Mutating a nanobody against an XRE family transcriptional regulator

The target, an XRE family transcriptional regulator or possibly one domain of it, had this sequence: MDKDLAHRNILSRFYQALDDLIAKKIIRGVNTYCRLYGIDRRNLTKQREDLSRSIFDVSWLVPLVSVYNISATWLLTGTGEMYT

The starting binder, a 126-residue nanobody, had this sequence: EVQLVESGGGLVQPGGSLRLSCAASGRIGLGMILAWFRQAPGQEREFVAGITLFFGVKLYADSVRGRFTNSRDNSKNTLYLQMNSLRAEDTAVYYCAAIINPPDIEDGLYSATDYWGQGTLVTVSS

A model of the two together, with the target as the first chain:
């Protein structure tokens, strides 16, 4: 796996987890996540539109793991279950 | 359940300073925003300042930027508002607020507040 694919796969899993939290009504939407954790909504949207871009901040991942029980191993590697 | 108790309001002269406190108790989680709002007579409540609990990002209304400083004592779950260079237009009841799951609309903070304190009156008058 090249590093560009690893980058895109991690981001793909980030958005998958965010979408799942919204679908389960754990958070109300993308802007809710951005407001709670100090993320520029426009950057989060632009990164989603082109996963190869580098406007992602690694701190975007941290609340998924610390607050919402998303597996860090799954998020970084795709192995195991999404939730811990 | 979150309980919020404000203190520190009073009468102060223009140019003076005052420090408000908000003791937060109950189920305080890192996925929250704690904030100050104010309401002058005949006006709607307006956002003053906030702090996100996970990363400590501080937010300020333009009308108070540079004059007010908001901070948090994590060990006591206490939110502070240091108000300097006070003006007559700062006269209002100040409310502490907790926002757990803000709506997905951009201007939602003032309408999204889940818990309010009782308010503390600040009067700026000579």
């Amino acid at each position: 796996m090249d590093k560009d694919l690893a980058h895109r796969n991690i981001l793909s899993r980030f958005y998958q987890a965010l979408d799942d939290l919204i679908a389960k009504k754990i958070i109300r939407g993308v802007n809710t996540y951005c407001r709670l954790y100090g993320i520029d909504r426009r950057n989060l949207t632009k990164q989603r539109e082109d996963l190869s871009r580098s406007i992602f901040d690694v701190s975007w991942l941290v609340p998924l793991v610390s607050v919402y029980n998303i597996s860090a191993t799954w998020l970084l590697t795709g192995t195991g279950e999404m939730y811990t | 359940e979150v309980q919020l108790v404000e203190s520190g309001g009073g009468l102060v002269q223009p140019g003076g300073s005052l420090r408000l406190s908000c003791a937060a108790s109950g189920r305080i989680g890192l996925g929250m925003i704690l904030a100050w709002f104010r309401q002058a007579p005949g006006q709607e409540r307006e956002f003053v300042a906030g702090i996100t609990l996970f990363f400590g990002v501080k937010l300020y209304a333009d009308s108070v930027r540079g004059r007010f400083t908001n901070s948090r004592d994590n060990s006591k779950n206490t939110l502070y508002l240091q108000m300097n260079s006070l003006r007559a237009e700062d006269t209002a009841v100040y409310y502490c607020a907790a926002i757990i799951n803000p709506p997905d609309i951009e201007d939602g903070l003032y309408s999204a507040t889940d818990y309010w304190g009782q308010g503390t009156l600040v009067t700026v008058s000579s």

The site on the target combined a loop from Lys25 to Arg28, a helical stretch carrying Asn31, Thr32, Arg35, Leu36 and Tyr37, and a further helical patch of Ser59, Val62, Pro63, Ser66 and Val67. The starting nanobody's CDR2 loop lay against Leu36, Tyr37 and that patch, while CDR3 ran from Arg28 to Arg35 and Leu36. Residues are numbered sequentially along each chain, not by an antibody scheme.

Nothing was measured in the lab: every structure was predicted, and every effect was judged from the computed interface. Each candidate was made from, and compared with, the best design so far, called the reference. All mutations were in the nanobody.

The first candidate changed Ile105 to Val in CDR3 and was expected to be a stronger binder. Either residue made a backbone hydrogen bond to the target's Arg35, but with valine the nanobody's Pro102 also packed against that arginine, and its Glu106 added a backbone hydrogen bond to it. The shorter side chain may have let the loop settle closer. This candidate became the reference.

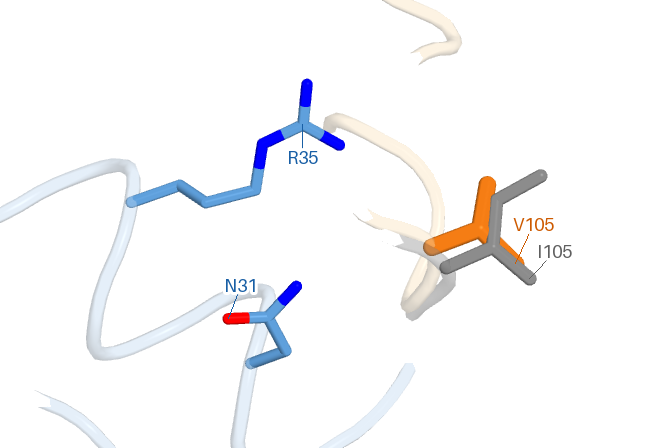
Ile105 to Val near the target's Asn31 and Arg35, with the old side chain in gray, the new one in orange and target residues in blue. Each close-up shows one of several predicted models, with close polar atoms joined by dashes; the text counts only contacts that most of the models share.

Changing Asp104 to Ser, also in CDR3, gave what was expected to be a weaker binder. The aspartate had hydrogen-bonded to the backbone of the target's Val30, Asn31 and Thr32. A carboxylate suits the exposed backbone NH groups at the start of a helix, and the shorter, neutral serine probably could not replace it. The complex could no longer be placed reliably, and Asp104 stayed.

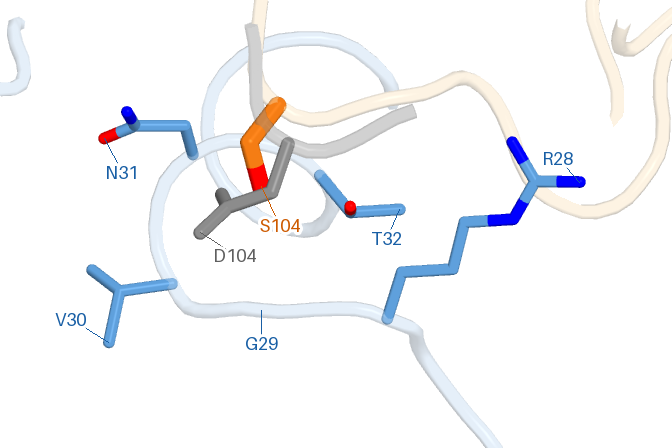
Asp104 to Ser beside the target's Arg28, Gly29, Val30, Asn31 and Thr32.

The next candidate combined Pro103 to Tyr with Glu106 to Asp, and the pair was expected to strengthen binding. Both old CDR3 residues had made backbone hydrogen bonds to the target's Arg35. Now the pose shifted. Tyr103 lay across the target loop from Lys25 to Arg28 and formed a main-chain hydrogen bond with Arg28, while Asp106 hydrogen-bonded to the target's Asn31 and made a salt bridge with Arg35.

The nanobody's Asn101 let go of Arg28, and its Asp104 moved against that arginine instead. Its Pro102 lost a hydrogen bond to the target's Thr32, while its Thr52 and Val57 gained contacts with the target's Leu36 and Tyr37, respectively. Neither mutation was tested alone, so the credit could not be divided. Both entered the reference.

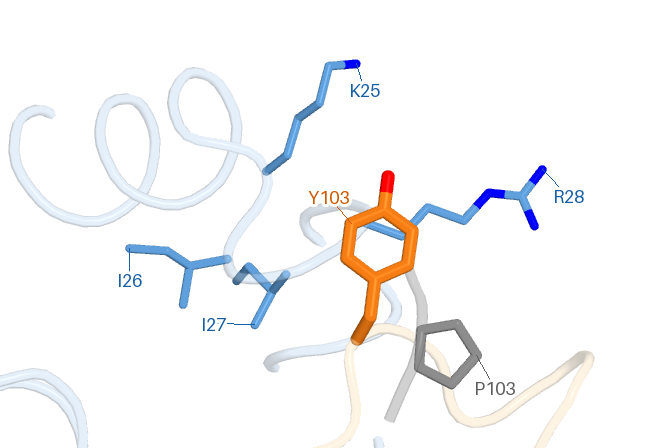
Pro103 to Tyr by the target's Lys25, Ile26, Ile27 and Arg28, with the old binder laid onto the new pose.

With Asp104 to Arg, the candidate was expected to be a much weaker binder. In the shifted pose, the aspartate formed a salt bridge with the target's Arg28. Reversing the charge would set two positive groups side by side, a likely reason that no dependable pose emerged. The mutation was discarded.

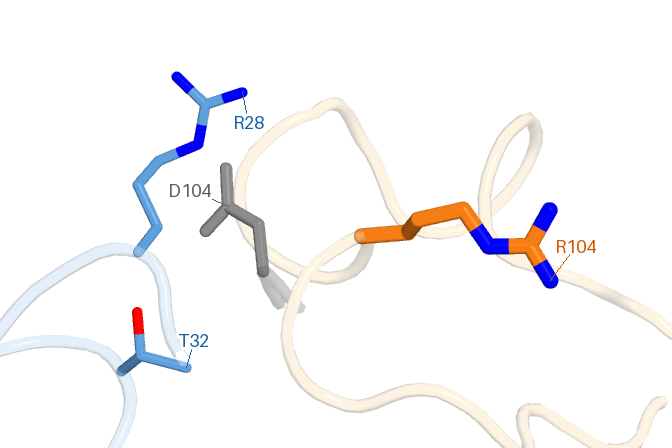
Asp104 to Arg near the target's Arg28 and Thr32.

Leu59 to Tyr, in CDR2, was expected to weaken binding. Leucine had only grazed the target's Arg35. Tyrosine hydrogen-bonded to that residue's backbone, while the nanobody's Thr52 lost its bond to the backbone of the target's Leu36. The larger ring may have disturbed the local fit, and leucine was kept.

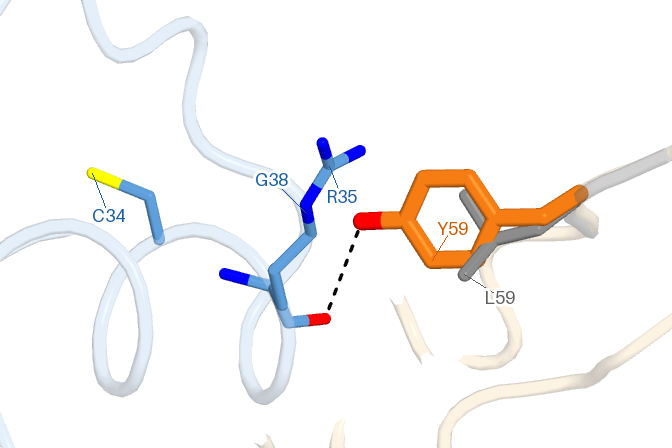
Leu59 to Tyr near the target's Cys34, Arg35 and Gly38, with the old binder laid onto the new pose.

In CDR1, Gly31 to Ile produced a candidate expected to bind far more weakly. The glycine had just brushed the target's Val67, and with isoleucine the predicted arrangement became uncertain. So marginal a contact did not explain the size of the loss. The reference stood.

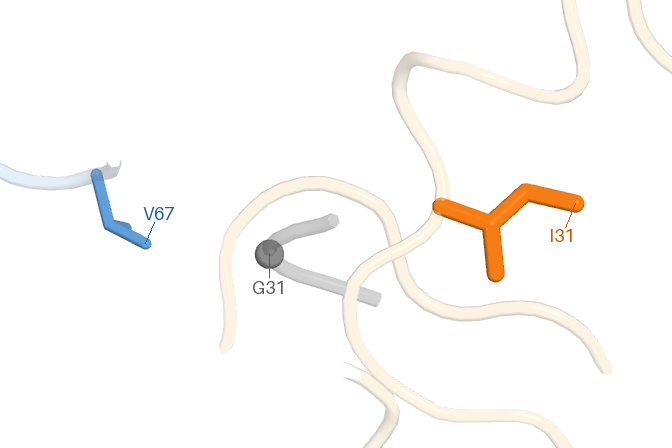
Gly31 to Ile beside the target's Val67, with the variant laid onto the earlier design's pose.

Gly31 to Ser together with Pro102 to Trp was also expected to make a much weaker binder, and it yielded no trustworthy pose. In CDR3, Pro102 had packed against the target's Leu36. Tryptophan would add bulk there and remove proline's restraint on the loop, but the serine could also have been responsible. Neither was kept.

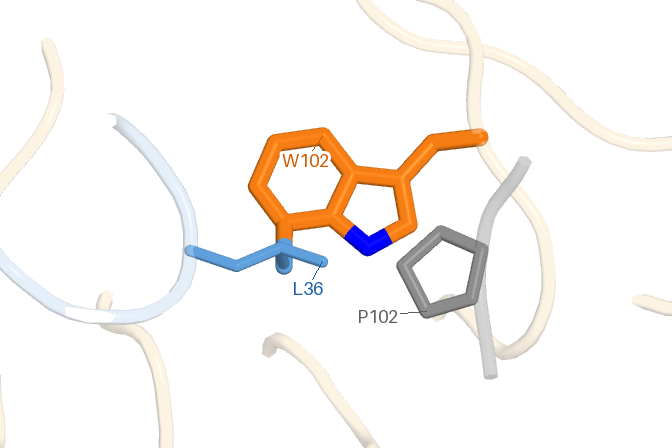
Pro102 to Trp beside the target's Leu36.

When Tyr103 to Thr was tried, the expectation was a weaker binder. The main-chain hydrogen bond with the target's Arg28 survived, but threonine packed only against Ile26, whereas tyrosine had covered Lys25 through Arg28. The lost coverage probably mattered, and tyrosine remained.

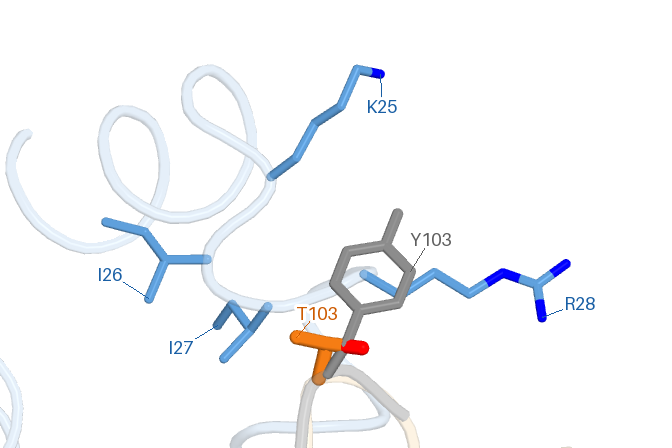
Tyr103 to Thr against the target's Lys25, Ile26, Ile27 and Arg28.

Tyr103 to Arg was likewise expected to give a weaker binder. Arginine kept the main-chain bond, packed against the target's Lys25, Ile27 and Arg28, and even hydrogen-bonded to the Lys25 backbone. Reach alone thus seemed insufficient: a flat, neutral ring probably suited this loop better than a flexible cation placed among positive residues. The reference did not change.

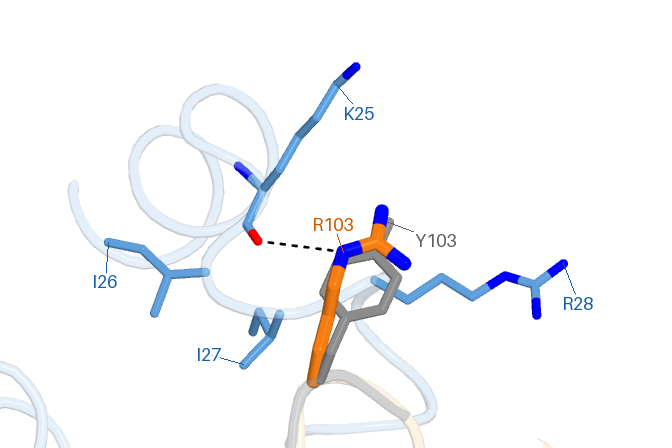
Tyr103 to Arg against the target loop from Lys25 to Arg28.

Back in CDR2, Thr52 to Glu left expected binding about the same. Glutamate still packed against the target's Leu36 but lacked threonine's hydrogen bond to its backbone. Meanwhile, the nanobody's Val57 gained contact with Leu36, and its Phe55 lost contact with the target's Ser59. The hydrogen bond appeared dispensable, but the mutation offered no advantage and was dropped.

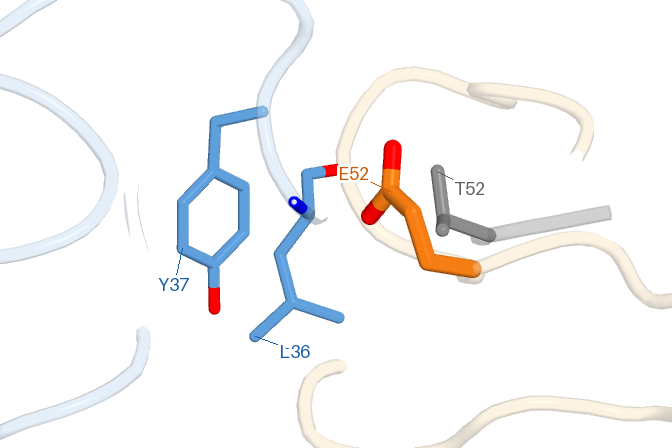
Thr52 to Glu near the target's Leu36 and Tyr37.

The candidate carrying Gly31 to Glu was expected to bind about as well as the reference. Glutamate packed against the target's Val67, which glycine had scarcely reached. The position could therefore accept a side chain, and isoleucine's trouble may have come from branching close to the backbone rather than from size. Glycine was retained.

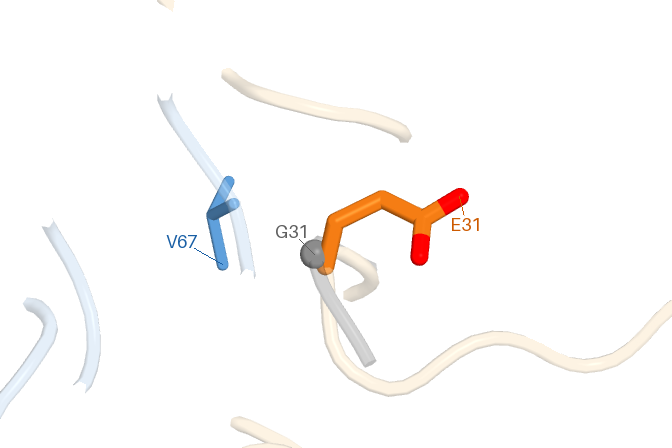
Gly31 to Glu beside the target's Val67.

A much weaker binder was expected from Asn101 to Ile in CDR3. The asparagine had only a glancing contact with the target's Val67, yet replacing it left the nanobody without a well-defined placement. The contacts did not account for this, although asparagine may have supported the loop's shape. It stayed.

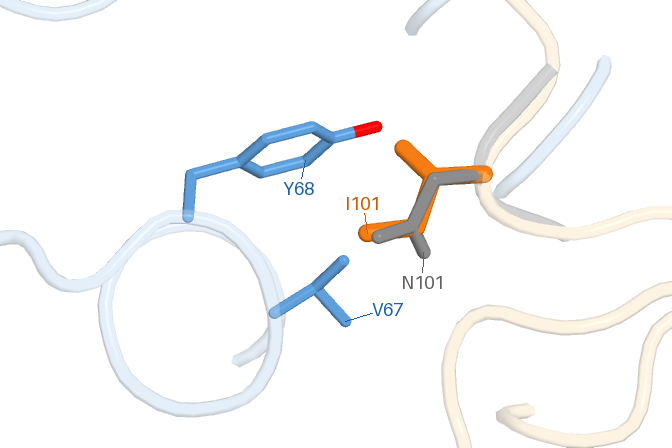
Asn101 to Ile near the target's Val67 and Tyr68.

Thr52 to Val was expected to yield a stronger binder. Valine has nearly threonine's shape, with a methyl in place of the hydroxyl, so it gave up the hydrogen bond while still packing against the target's Leu36. Since glutamate had also lost that bond without any gain, the benefit plausibly came from putting a fully nonpolar side chain against leucine. This became the reference.

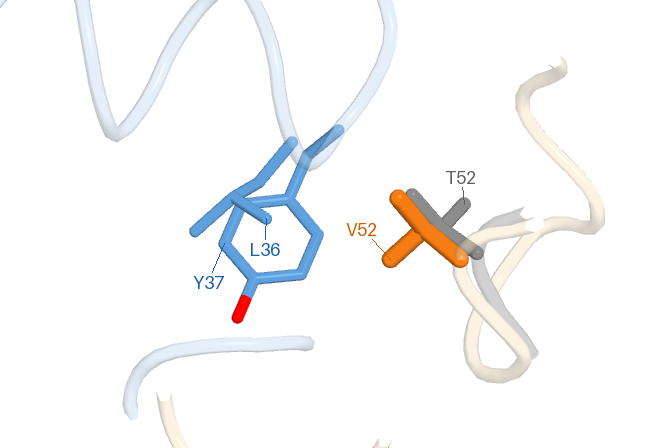
Thr52 to Val near the target's Leu36 and Tyr37.

For Leu59 to Phe, the prediction was a far weaker binder, and no reliable pose was found. Both aromatic replacements had now done worse than a leucine that hardly met the target's Arg35, suggesting that a ring fitted poorly there. Tyrosine's hydroxyl may have partly compensated, though the two were tested on different references. Leu59 remained.

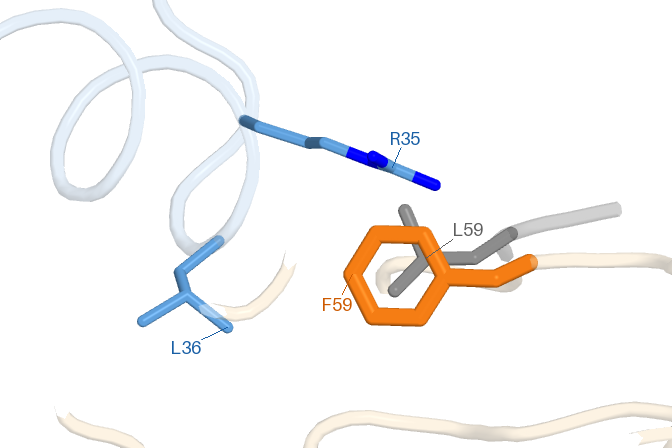
Leu59 to Phe near the target's Arg35 and Leu36.

Phe54 to Leu, in CDR2, made a candidate expected to be a stronger binder. Phenylalanine had packed against the target's Tyr37, Val62, Pro63, Ser66 and Val67, and leucine kept only the first three. However, the nanobody's Val52 now reached Tyr37 and its Phe55 reached Val62. The smaller residue apparently let its neighbors fit more closely, and the mutation was carried forward.

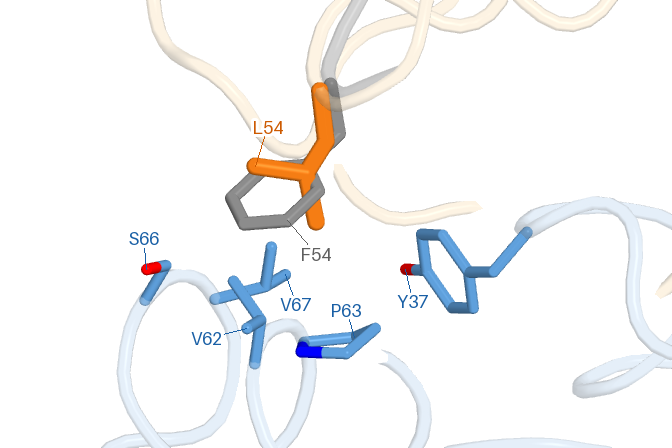
Phe54 to Leu among the target's Tyr37, Val62, Pro63, Ser66 and Val67.

Gly29 to Ser, in CDR1, made essentially no difference to expected binding. Neither residue held a consistent contact with the target, which fitted the neutral outcome. The mutation was not adopted.

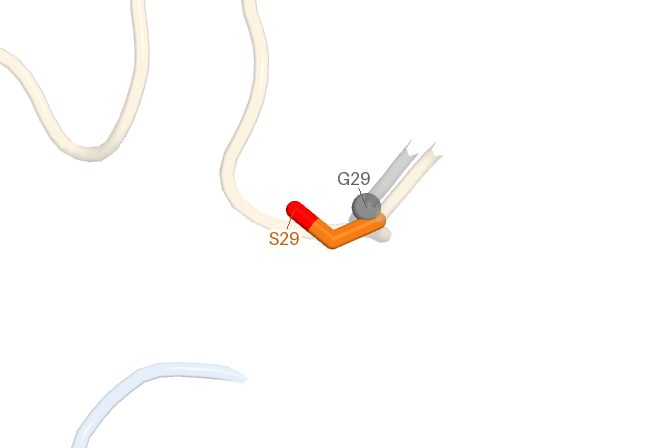
Gly29 to Ser, with no target residue close enough to be drawn.

The best design overall carried Thr52 to Val, Phe54 to Leu, Pro103 to Tyr, Ile105 to Val and Glu106 to Asp. It was expected to be a much stronger binder than the starting nanobody, and its interface was predicted with confidence.

Its sequence was: EVQLVESGGGLVQPGGSLRLSCAASGRIGLGMILAWFRQAPGQEREFVAGIVLLFGVKLYADSVRGRFTNSRDNSKNTLYLQMNSLRAEDTAVYYCAAIINPYDVDDGLYSATDYWGQGTLVTVSS

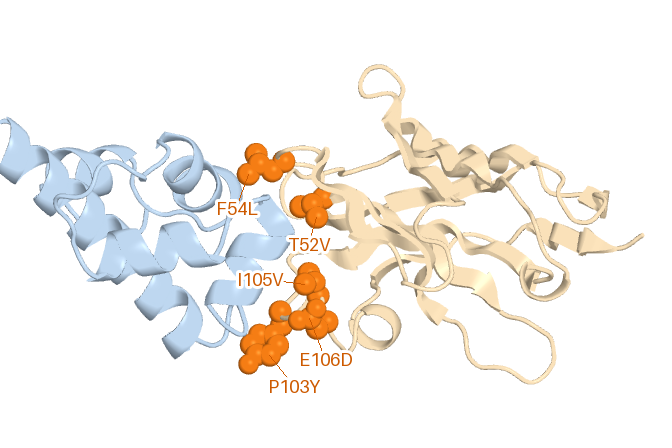
The final complex, with the target in pale blue, the nanobody in pale orange and side chains that differ from the start as orange spheres.

For this target, the predictions favored a snug hydrophobic surface over Leu36, Tyr37, Val62 and Pro63, supplied by the nanobody's Val52, Leu54, Phe55 and Val57, with Ile33 and Val105 also meeting Leu36. In CDR3, they favored an aromatic residue at 103 lying on the target's Lys25 to Arg28 loop, a compact nonpolar one at 105, and aspartates at 104 and 106 paired with the target's Arg28 and Arg35. The support for Asp106 came only from a double mutation.

The predictions argued against positive charge at nanobody positions 103 and 104, small polar replacements at either, aromatic rings at 59, and isoleucine at 31 or 101. Overall, they favored matching the target's arginines with acids and fitting its nonpolar surface closely, while an extra hydrogen bond or a larger side chain was no assurance of improvement.